# Mutating a minibinder against a NUDIX hydrolase

The target was a NUDIX hydrolase from Clostridiaceae.

Target sequence: MKLEKIEKITNFKYLNLYKLKLKNKKGNQKDYFVASRRDKEDLTCVTKDHNKADGVMIIPITKENEFVIIKQYRPAIDGFIYEFPAGLVDEGETVEEASRRELFEETGLECVAFEYLIKPSYTSVGMSDENVAIVKMLVEGIPTSENTEEDEEIEILKIPVKDFKKFAKDNIVSIKVAMVAAFIDGI

Starting binder: GGGDADDADFEAMLMAIFEQMFMYHNFPNARRLLRELEKRSQGNPEQQQVVKQMWQVIDEAEEQYRAQQ

Predicted structure:
């Protein structure tokens, strides 16, 4: 496949659909749709930069060996789901800066030890060049939702690591929570 | 809504519509979600323009999928 042209299809400020016009080995045109948070010139298919993070996912752990999880309303399922704290990296932020900000905004907690676990990884590469960095944090403080946005409905839970697999089995969880829970004891 | 949070909800539903179209090829459900998004975005001209574009995108995506058999 050879990429020949990129056409921006939508005109929204945070997320847009692009049409990629490719030619296969026989010279036939093939079109693909890609959702991206990036401007046309910054698309991963243009820059080939696999290390720029669009967002962060935070795995917060307390000194008492508990995961910190949020329960959040999501319009896409018209319901509540359990997720790890997460958010976008703002212009000019490092992954660590974004992670500390998102943790505080969503949970009120402070990071006392930071670990960049996994470089940016694609969330749904079949349709998007969105990628997220995965970080682990030792956290402390008293959880609060006072710093959330007006329309956000967030509840904060502490789940002991030993109970996390059962928690994930018994609840509606994100794939990222499910994957952590599935392998918490190793492979 | 309220600024960035309203746009964040719109974005989340838009991503869900993309998943229905391109991951699951569930065009009936993609259209159902887009109708809901259209209702939620009333009074927001920028969001309404995106919804209008998405109606054309869904039709094109379904035609392309069916052509692949």
């Amino acid at each position: 496949m050879k990429l020949e042209k990129i056409e921006k299809i939508t005109n929204f400020k945070y997320l847009n659909l692009y049409k990629l016009k490719l030619k296969n080995k026989k010279g036939n045109q093939k079109d693909y749709f890609v959702a991206s948070r990036r401007d046309k010139e910054d698309l991963t298919c243009v820059t080939k930069d696999h290390n720029k993070a669009d967002g962060v996912m935070i795995i917060p752990i307390t000194k008492e060996n508990e995961f910190v999880i949020i329960k959040q309303y999501r319009p896409a399922i018209d319901g509540f789901i359990y997720e790890f704290p997460a958010g976008l990296v703002d212009e000019g932020e490092t992954v660590e800066e974004a992670s500390r900000r998102e943790l505080f905004e969503e949970t009120g907690l402070e990071c006392v030890a930071f670990e960049y676990l996994i470089k940016p990884s694609y969330t749904s590469v079949g349709m998007s060049d969105e990628n997220v960095a995965i970080v682990k944090m030792l956290v402390e403080g008293i959880p609060t939702s006072e710093n959330t946005e007006e329309d956000e409905e967030i509840e904060i839970l502490k789940i002991p690591v030993k109970d996390f697999k059962k928690f994930a089995k018994d609840n509606i969880v994100s794939i990222k929570v499910a994957m952590v829970a599935a392998f918490i004891d190793g492979i | 809504g309220g600024g960035d949070a309203d746009d964040a909800d719109f974005e989340a539903m838009l991503m869900a519509i993309f998943e229905q179209m391109f991951m699951y090829h569930n065009f009936p459900n993609a259209r159902r979600l887009l109708r809901e998004l259209e209702k939620r975005s009333q009074g927001n001209p920028e969001q309404q323009q995106v919804v209008k574009q998405m109606w054309q995108v869904i039709d094109e995506a379904e035609e392309q999928y069916r052509a692949q058999q």

All the structures and shifts in binding described here came from computation, not from laboratory measurement.

## Step 1: F10W and A12W

Putting two tryptophans into the binder's first helix, F10W and A12W, lowered predicted affinity. Binder F10 had rested against target F12, while A12 only grazed target A76. The mutant could not be placed reliably on the target. The big indole rings may have crowded the interface, though neither could be blamed alone, and the starting design was kept.

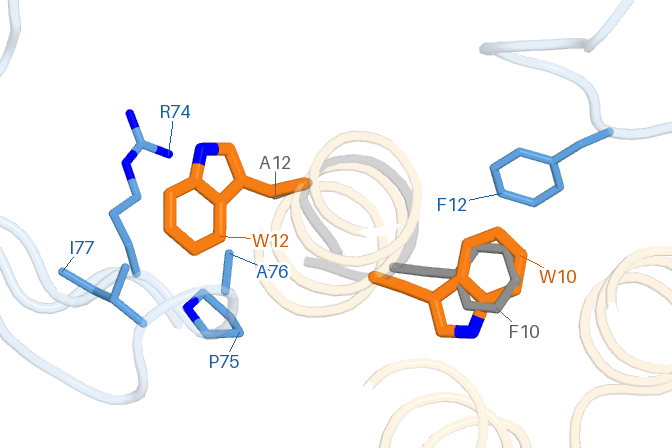
F10W and A12W overlaid on the earlier pose near target F12, P75 and A76, with old side chains in gray, new ones in orange and target residues in blue. Only one of the repeated predictions is pictured each time, with dashes for its possible hydrogen bonds; the description keeps to bonds found in a majority of the models.

## Step 2: V57L

Predicted affinity was lower with V57L, in helix 3, than for the starting design. The valine had sat against target L17, and the leucine version had no dependable binding geometry. Both side chains are hydrophobic, so the trouble was probably leucine's longer reach or different branching. Valine stayed.

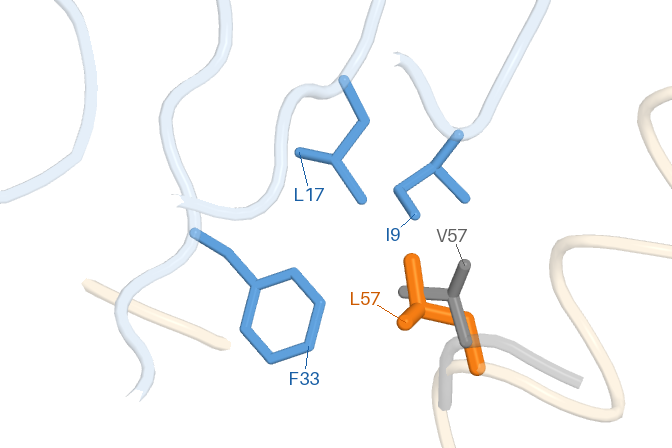
V57L beside target I9, L17 and F33.

## Step 3: E11D

E11D, in helix 1, left predicted affinity about the same and was not adopted. The glutamate had touched target L15 and formed a salt bridge with target R37. Aspartate, one carbon shorter, kept the salt bridge but lost the L15 contact, suggesting that this contact contributed little.

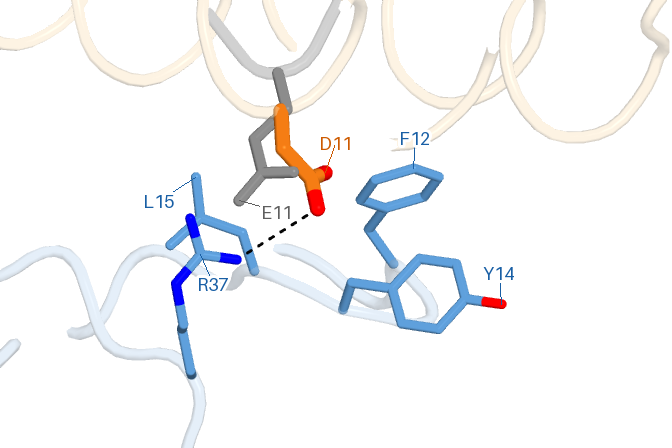
E11D with target L15 and R37.

## Step 4: R40M

In helix 2, R40M made no real difference to predicted affinity. The arginine had only brushed target Y73 and P75, whereas methionine settled against P75. A nonpolar side chain suits a proline ring, but the closer contact brought no evident benefit, and the starting design stood.

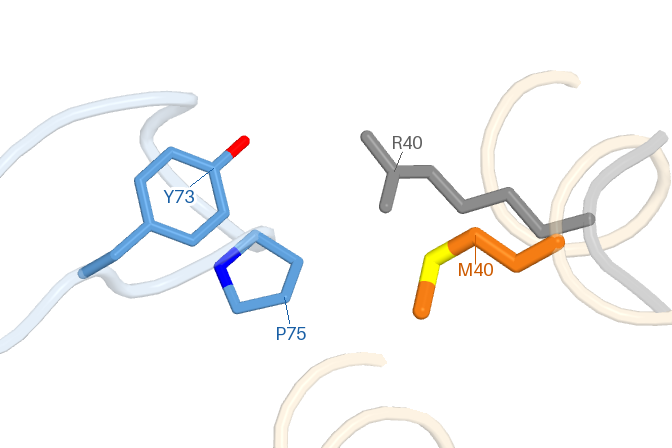
R40M next to target Y73 and P75.

## Step 5: F22W and R40I

Pairing F22W in helix 1 with R40I in helix 2 gave lower predicted affinity. Binder F22 had leaned on target F33, and R40 had skimmed target Y73 and P75. No convincing complex emerged, and both mutations were dropped. Since position 40 had tolerated methionine, an oversized tryptophan was a plausible cause, although the branched isoleucine could also have fitted poorly.

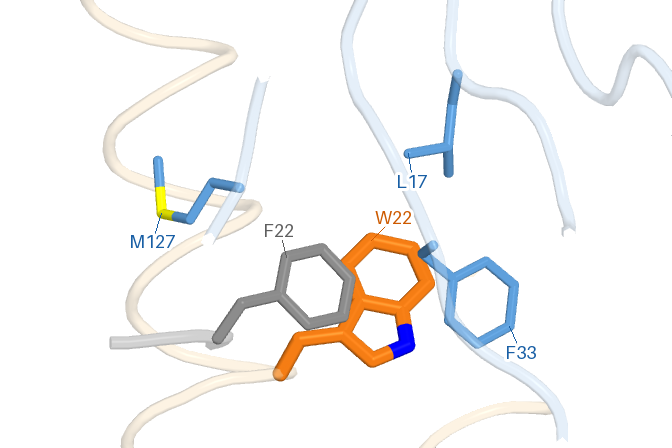
F22W among target L17, F33 and M127.

## Step 6: M13Y and F18M

With M13Y and F18M, both in helix 1, predicted affinity fell below that of the starting design. Binder M13 had contacted target P75, and F18 had covered a hydrophobic patch formed by target L15, L17 and A35. The mutant's placement was uncertain. Flexible methionine may have filled that patch less well than a flat ring, or tyrosine may have been awkward beside the proline. Neither was kept.

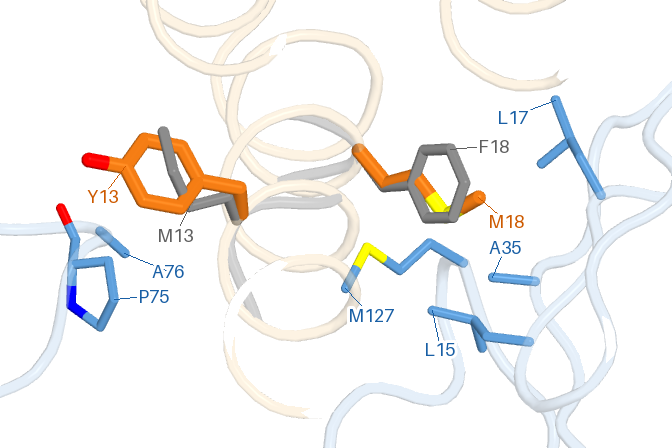
F18M and M13Y superimposed on the earlier pose, with target L15, L17, A35 and P75.

## Step 7: A5S, M23Y and E60G

The combination of A5S and M23Y in helix 1 with E60G in helix 3 lowered predicted affinity and was discarded. Binder A5 had lightly touched target E149 and D151, M23 had grazed target M127, and E60 had formed a salt bridge with target K19. Glycine cannot make that bridge and tends to destabilize helices. That offered one explanation, but without a trustworthy model of the complex the cause stayed open.

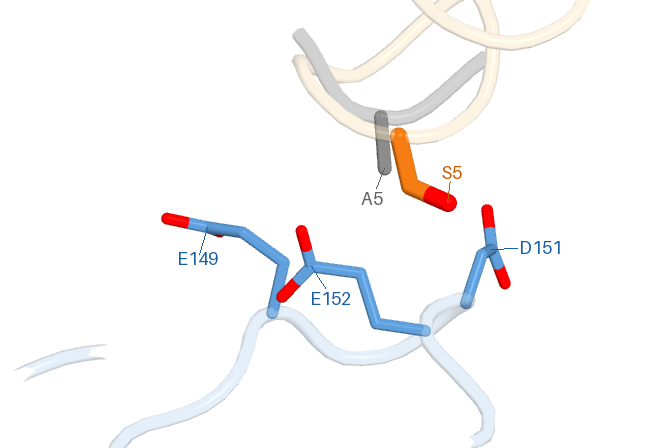
A5S laid over the earlier pose near target E149, D151 and E152.

## Step 8: L14K

Predicted affinity was far lower after the single helix 1 mutation L14K. The leucine had nestled against target L15, and with lysine the binder found no well-defined position. A charged group is costly to pull out of water onto a greasy surface, which likely explained the drop. The starting design remained the best design so far.

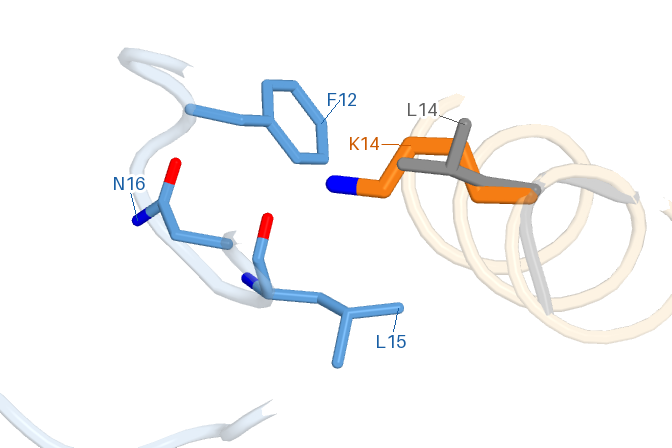
L14K on the earlier pose, alongside target F12, L15 and N16.

## Step 9: D7R, D9E and E63A

Together, D7R and D9E in helix 1 and E63A in helix 3 left predicted affinity essentially unchanged. Binder D7 had touched target F12 and Y14 and formed a salt bridge with target K13, and arginine retained only the Y14 contact. Binder E9 still met target P75 but lay near the like-charged target D151. Position 63 had no lasting contact either way. The contacts did not explain why these apparent losses cost so little, and the set was not carried forward.

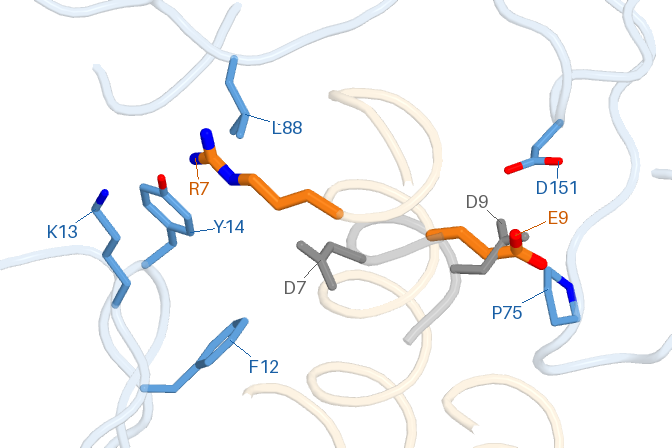
D7R and D9E with target F12, K13, Y14, P75 and D151.

## Step 10: E11S and A16L

Two helix 1 mutations, E11S and A16L, raised predicted affinity, making this the best design so far. Serine replaced the salt bridge to target R37 with a hydrogen bond and gave up the contact with target L15. Leucine, like the alanine before it, hardly reached target A76.

Elsewhere, binder A5 came against target E152, and binder D9 gained a salt bridge with target R74. A small polar residue at position 11 may have let the helix settle differently while still engaging target R37, but the leucine could have contributed too.

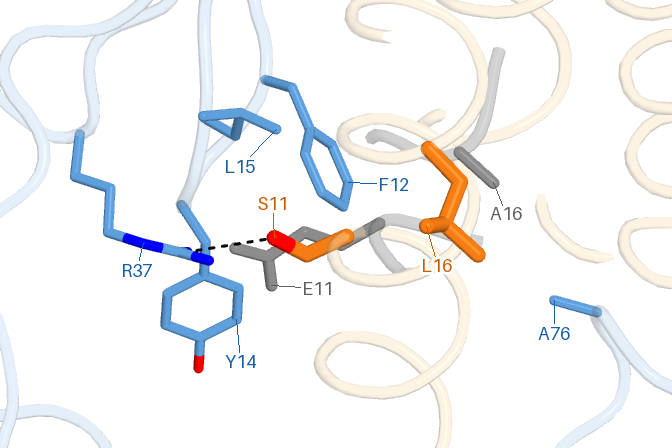
E11S and A16L near target L15, R37 and A76.

## Step 11: E19S

Adding E19S to helix 1 of the best design so far resulted in lower predicted affinity. Both glutamate and serine contacted target M127, and binder M15 even gained a contact with target A35. These contacts did not account for the decline. Glutamate was retained.

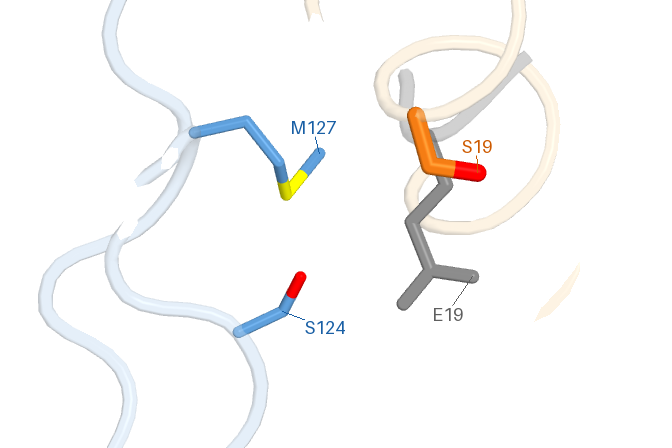
E19S beside target S124 and M127.

## Step 12: F22L and V50E

Predicted affinity was higher with F22L in helix 1 and V50E in helix 3, and both joined the best design so far. Binder F22 had lain against target L17 and F33, while leucine touched target F33 and M127. Glutamate preserved the valine's contact with target F12 and added a hydrogen bond to the backbone of target K13. Its carbon stem can lie along a ring while its tip accepts such a bond.

Target F12 also changed partners, losing binder D7 and F10 and gaining binder Q53 and M54, and binder D7 formed a hydrogen bond with target Y14. The gain could have come from either mutation or from both.

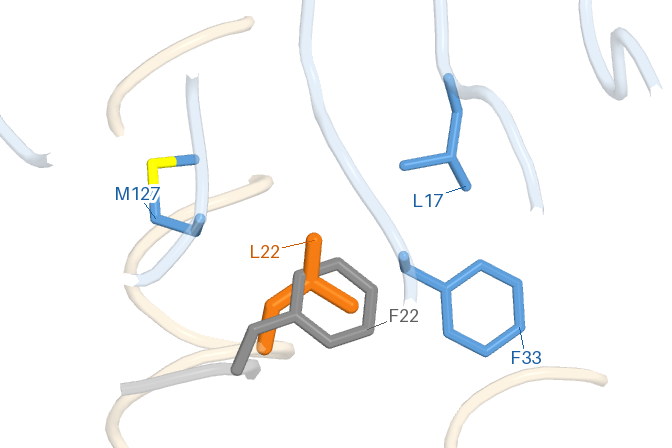
F22L among target L17, F33 and M127.

## Step 13: A12W, M15Y and Q53Y

Introducing A12W and M15Y in helix 1 and Q53Y in helix 3 sent predicted affinity far lower. Position 12 traded a faint contact with target R37 for one with target R74. Binder M15 had fitted against target L15, M127, S128 and E130, and tyrosine lost S128 while hydrogen bonding to target T123 and E130. Binder Y53 kept target F12, reached target T10 and bonded to the backbone of target I9.

The added contacts did not explain the result. Perhaps the bulky rings brought strain or buried polar groups unfavorably. All three mutations were dropped.

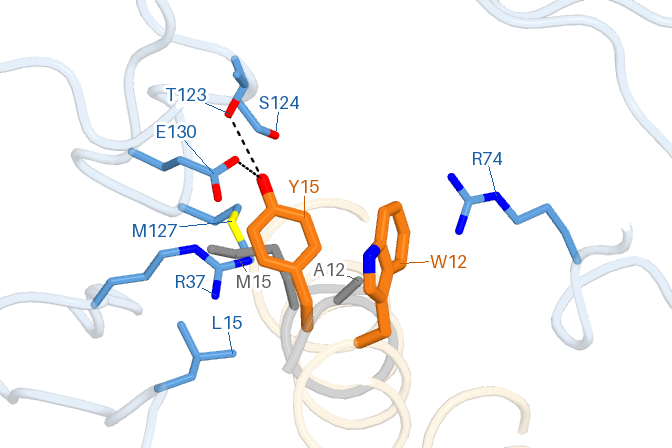
M15Y and A12W with target L15, R74, T123, M127 and E130.

## Step 14: M15K

On its own, M15K in helix 1 made predicted affinity much lower than that of the best design so far. Methionine had been tucked among target L15, M127, S128 and E130, and the lysine mutant could not be positioned with confidence. Despite the nearby acid, this site appeared to prefer an uncharged, flexible side chain, so methionine stayed.

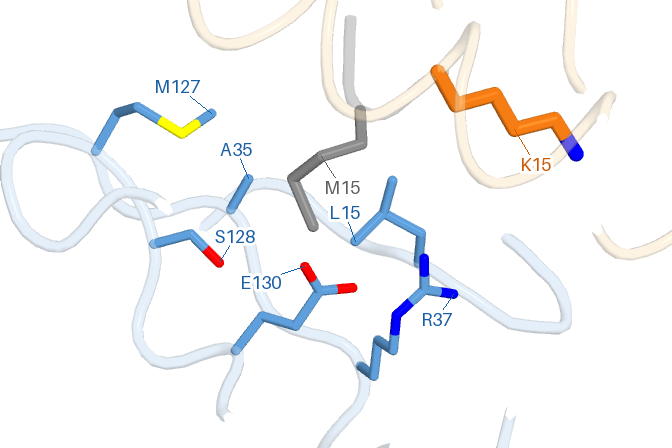
M15K overlaid on the earlier pose amid target L15, R37, M127, S128 and E130.

## Step 15: E36I

E36I, in helix 2, gave higher predicted affinity and was carried forward. Both side chains made only glancing contact with target P75, so the contacts offered no clear reason. One possibility was that a nonpolar residue made a better neighbor for the proline ring than a charged one.

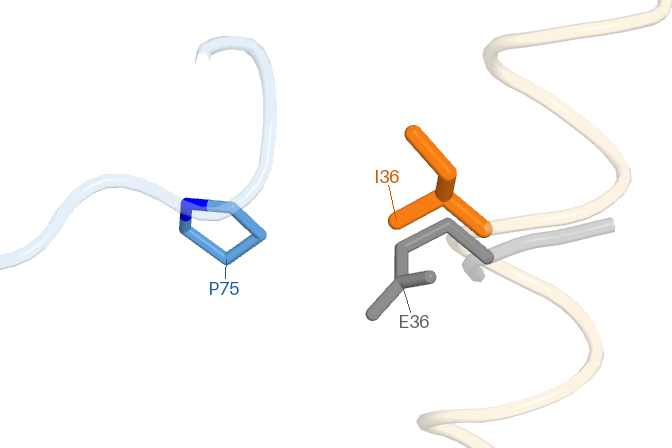
E36I next to target P75.

## Step 16: A5S, L14H and L22A

With A5S, L14H and L22A, all in helix 1, predicted affinity dropped far below that of the best design so far. Binder A5 had rested on target E149 and E152, L14 had lightly touched target F12 and L15, and L22 had met target F33 and M127. No reliable bound arrangement was found. A polar residue at position 14 echoed L14K, and alanine probably left a gap at position 22, but their effects could not be separated from each other or from A5S. None was kept.

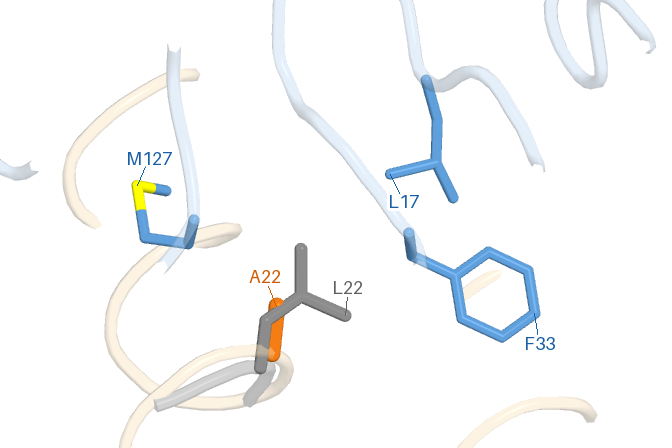
L22A superimposed on the earlier pose near target L17, F33 and M127.

## Step 17: G3S, D4R and D9E

G3S in the N-terminal loop, with D4R and D9E in helix 1, raised predicted affinity, and all three were kept. Neither G3 nor D4 had held a steady contact. Binder S3 now hydrogen bonded to target E149 and D151, and R4 formed salt bridges with target D90, E102 and E105, despite the nearby positive charge of target R101. The backbones of binder R4 and A5 also bonded to target E149. Binder E9 maintained the salt bridge with target R74 and reached target P75.

Swapping a negative charge for a positive one beside an acidic patch was a plausible source of the gain, although D4R was never tested alone.

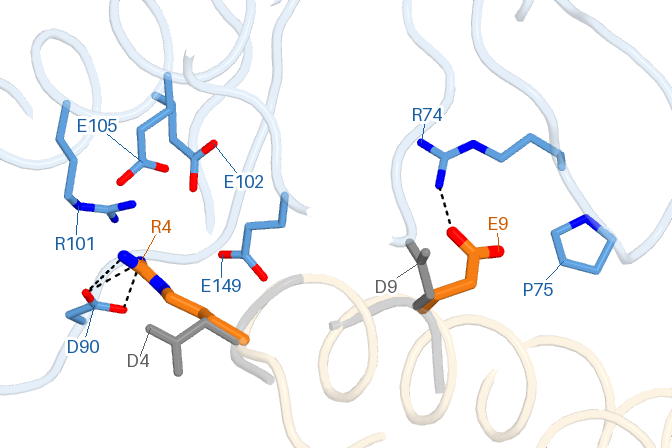
D4R and D9E with target R74, P75, D90, R101, E102, E105 and E149.

## The best design

The design from step 17 was the best overall, with far higher predicted affinity than the start and a confidently modelled interface. It carried G3S, D4R, D9E, E11S, A16L, F22L, E36I and V50E.

Final binder: GGSRADDAEFSAMLMLIFEQMLMYHNFPNARRLLRILEKRSQGNPEQQQEVKQMWQVIDEAEEQYRAQQ

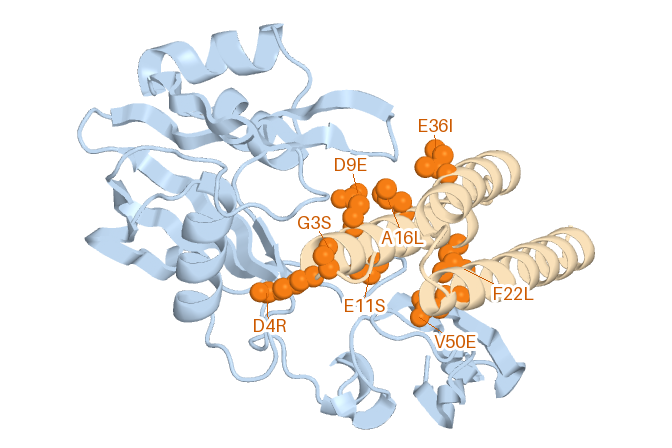
The whole final complex, with the target in pale blue, the binder in pale orange and side chains that differ from the start as orange spheres.

## What this target wants from a binder

The predictions favored a hydrophobic face on helix 1, with binder M15 against target L15 and M127, binder F18 over target L15, L17 and A35, and a medium-sized residue such as leucine at position 22 against target F33 and M127. Binder position 14 did best as leucine, even though its contacts became light. Nonpolar binder residues M13, L33 and I36 covered target P75 and A76.

Around that core, the favored design matched polar partners: serine at binder position 3 for target E149 and D151, arginine at 4 for target D90, E102 and E105, an acid at 9 for target R74, and a small hydrogen-bonding residue at 11 for target R37. Glutamate was preferred to serine at 19, where it finally bonded to target S124. On helix 3, binder E50, Q53 and M54 gathered around target F12, with E50 also reaching the target backbone. Several of these residues arrived together, so their individual worth remained uncertain.

The predictions argued most clearly against lysine at binder positions 14 and 15, and also against leucine at 57. Every combination that introduced tryptophan or tyrosine lowered predicted affinity, even when it added contacts.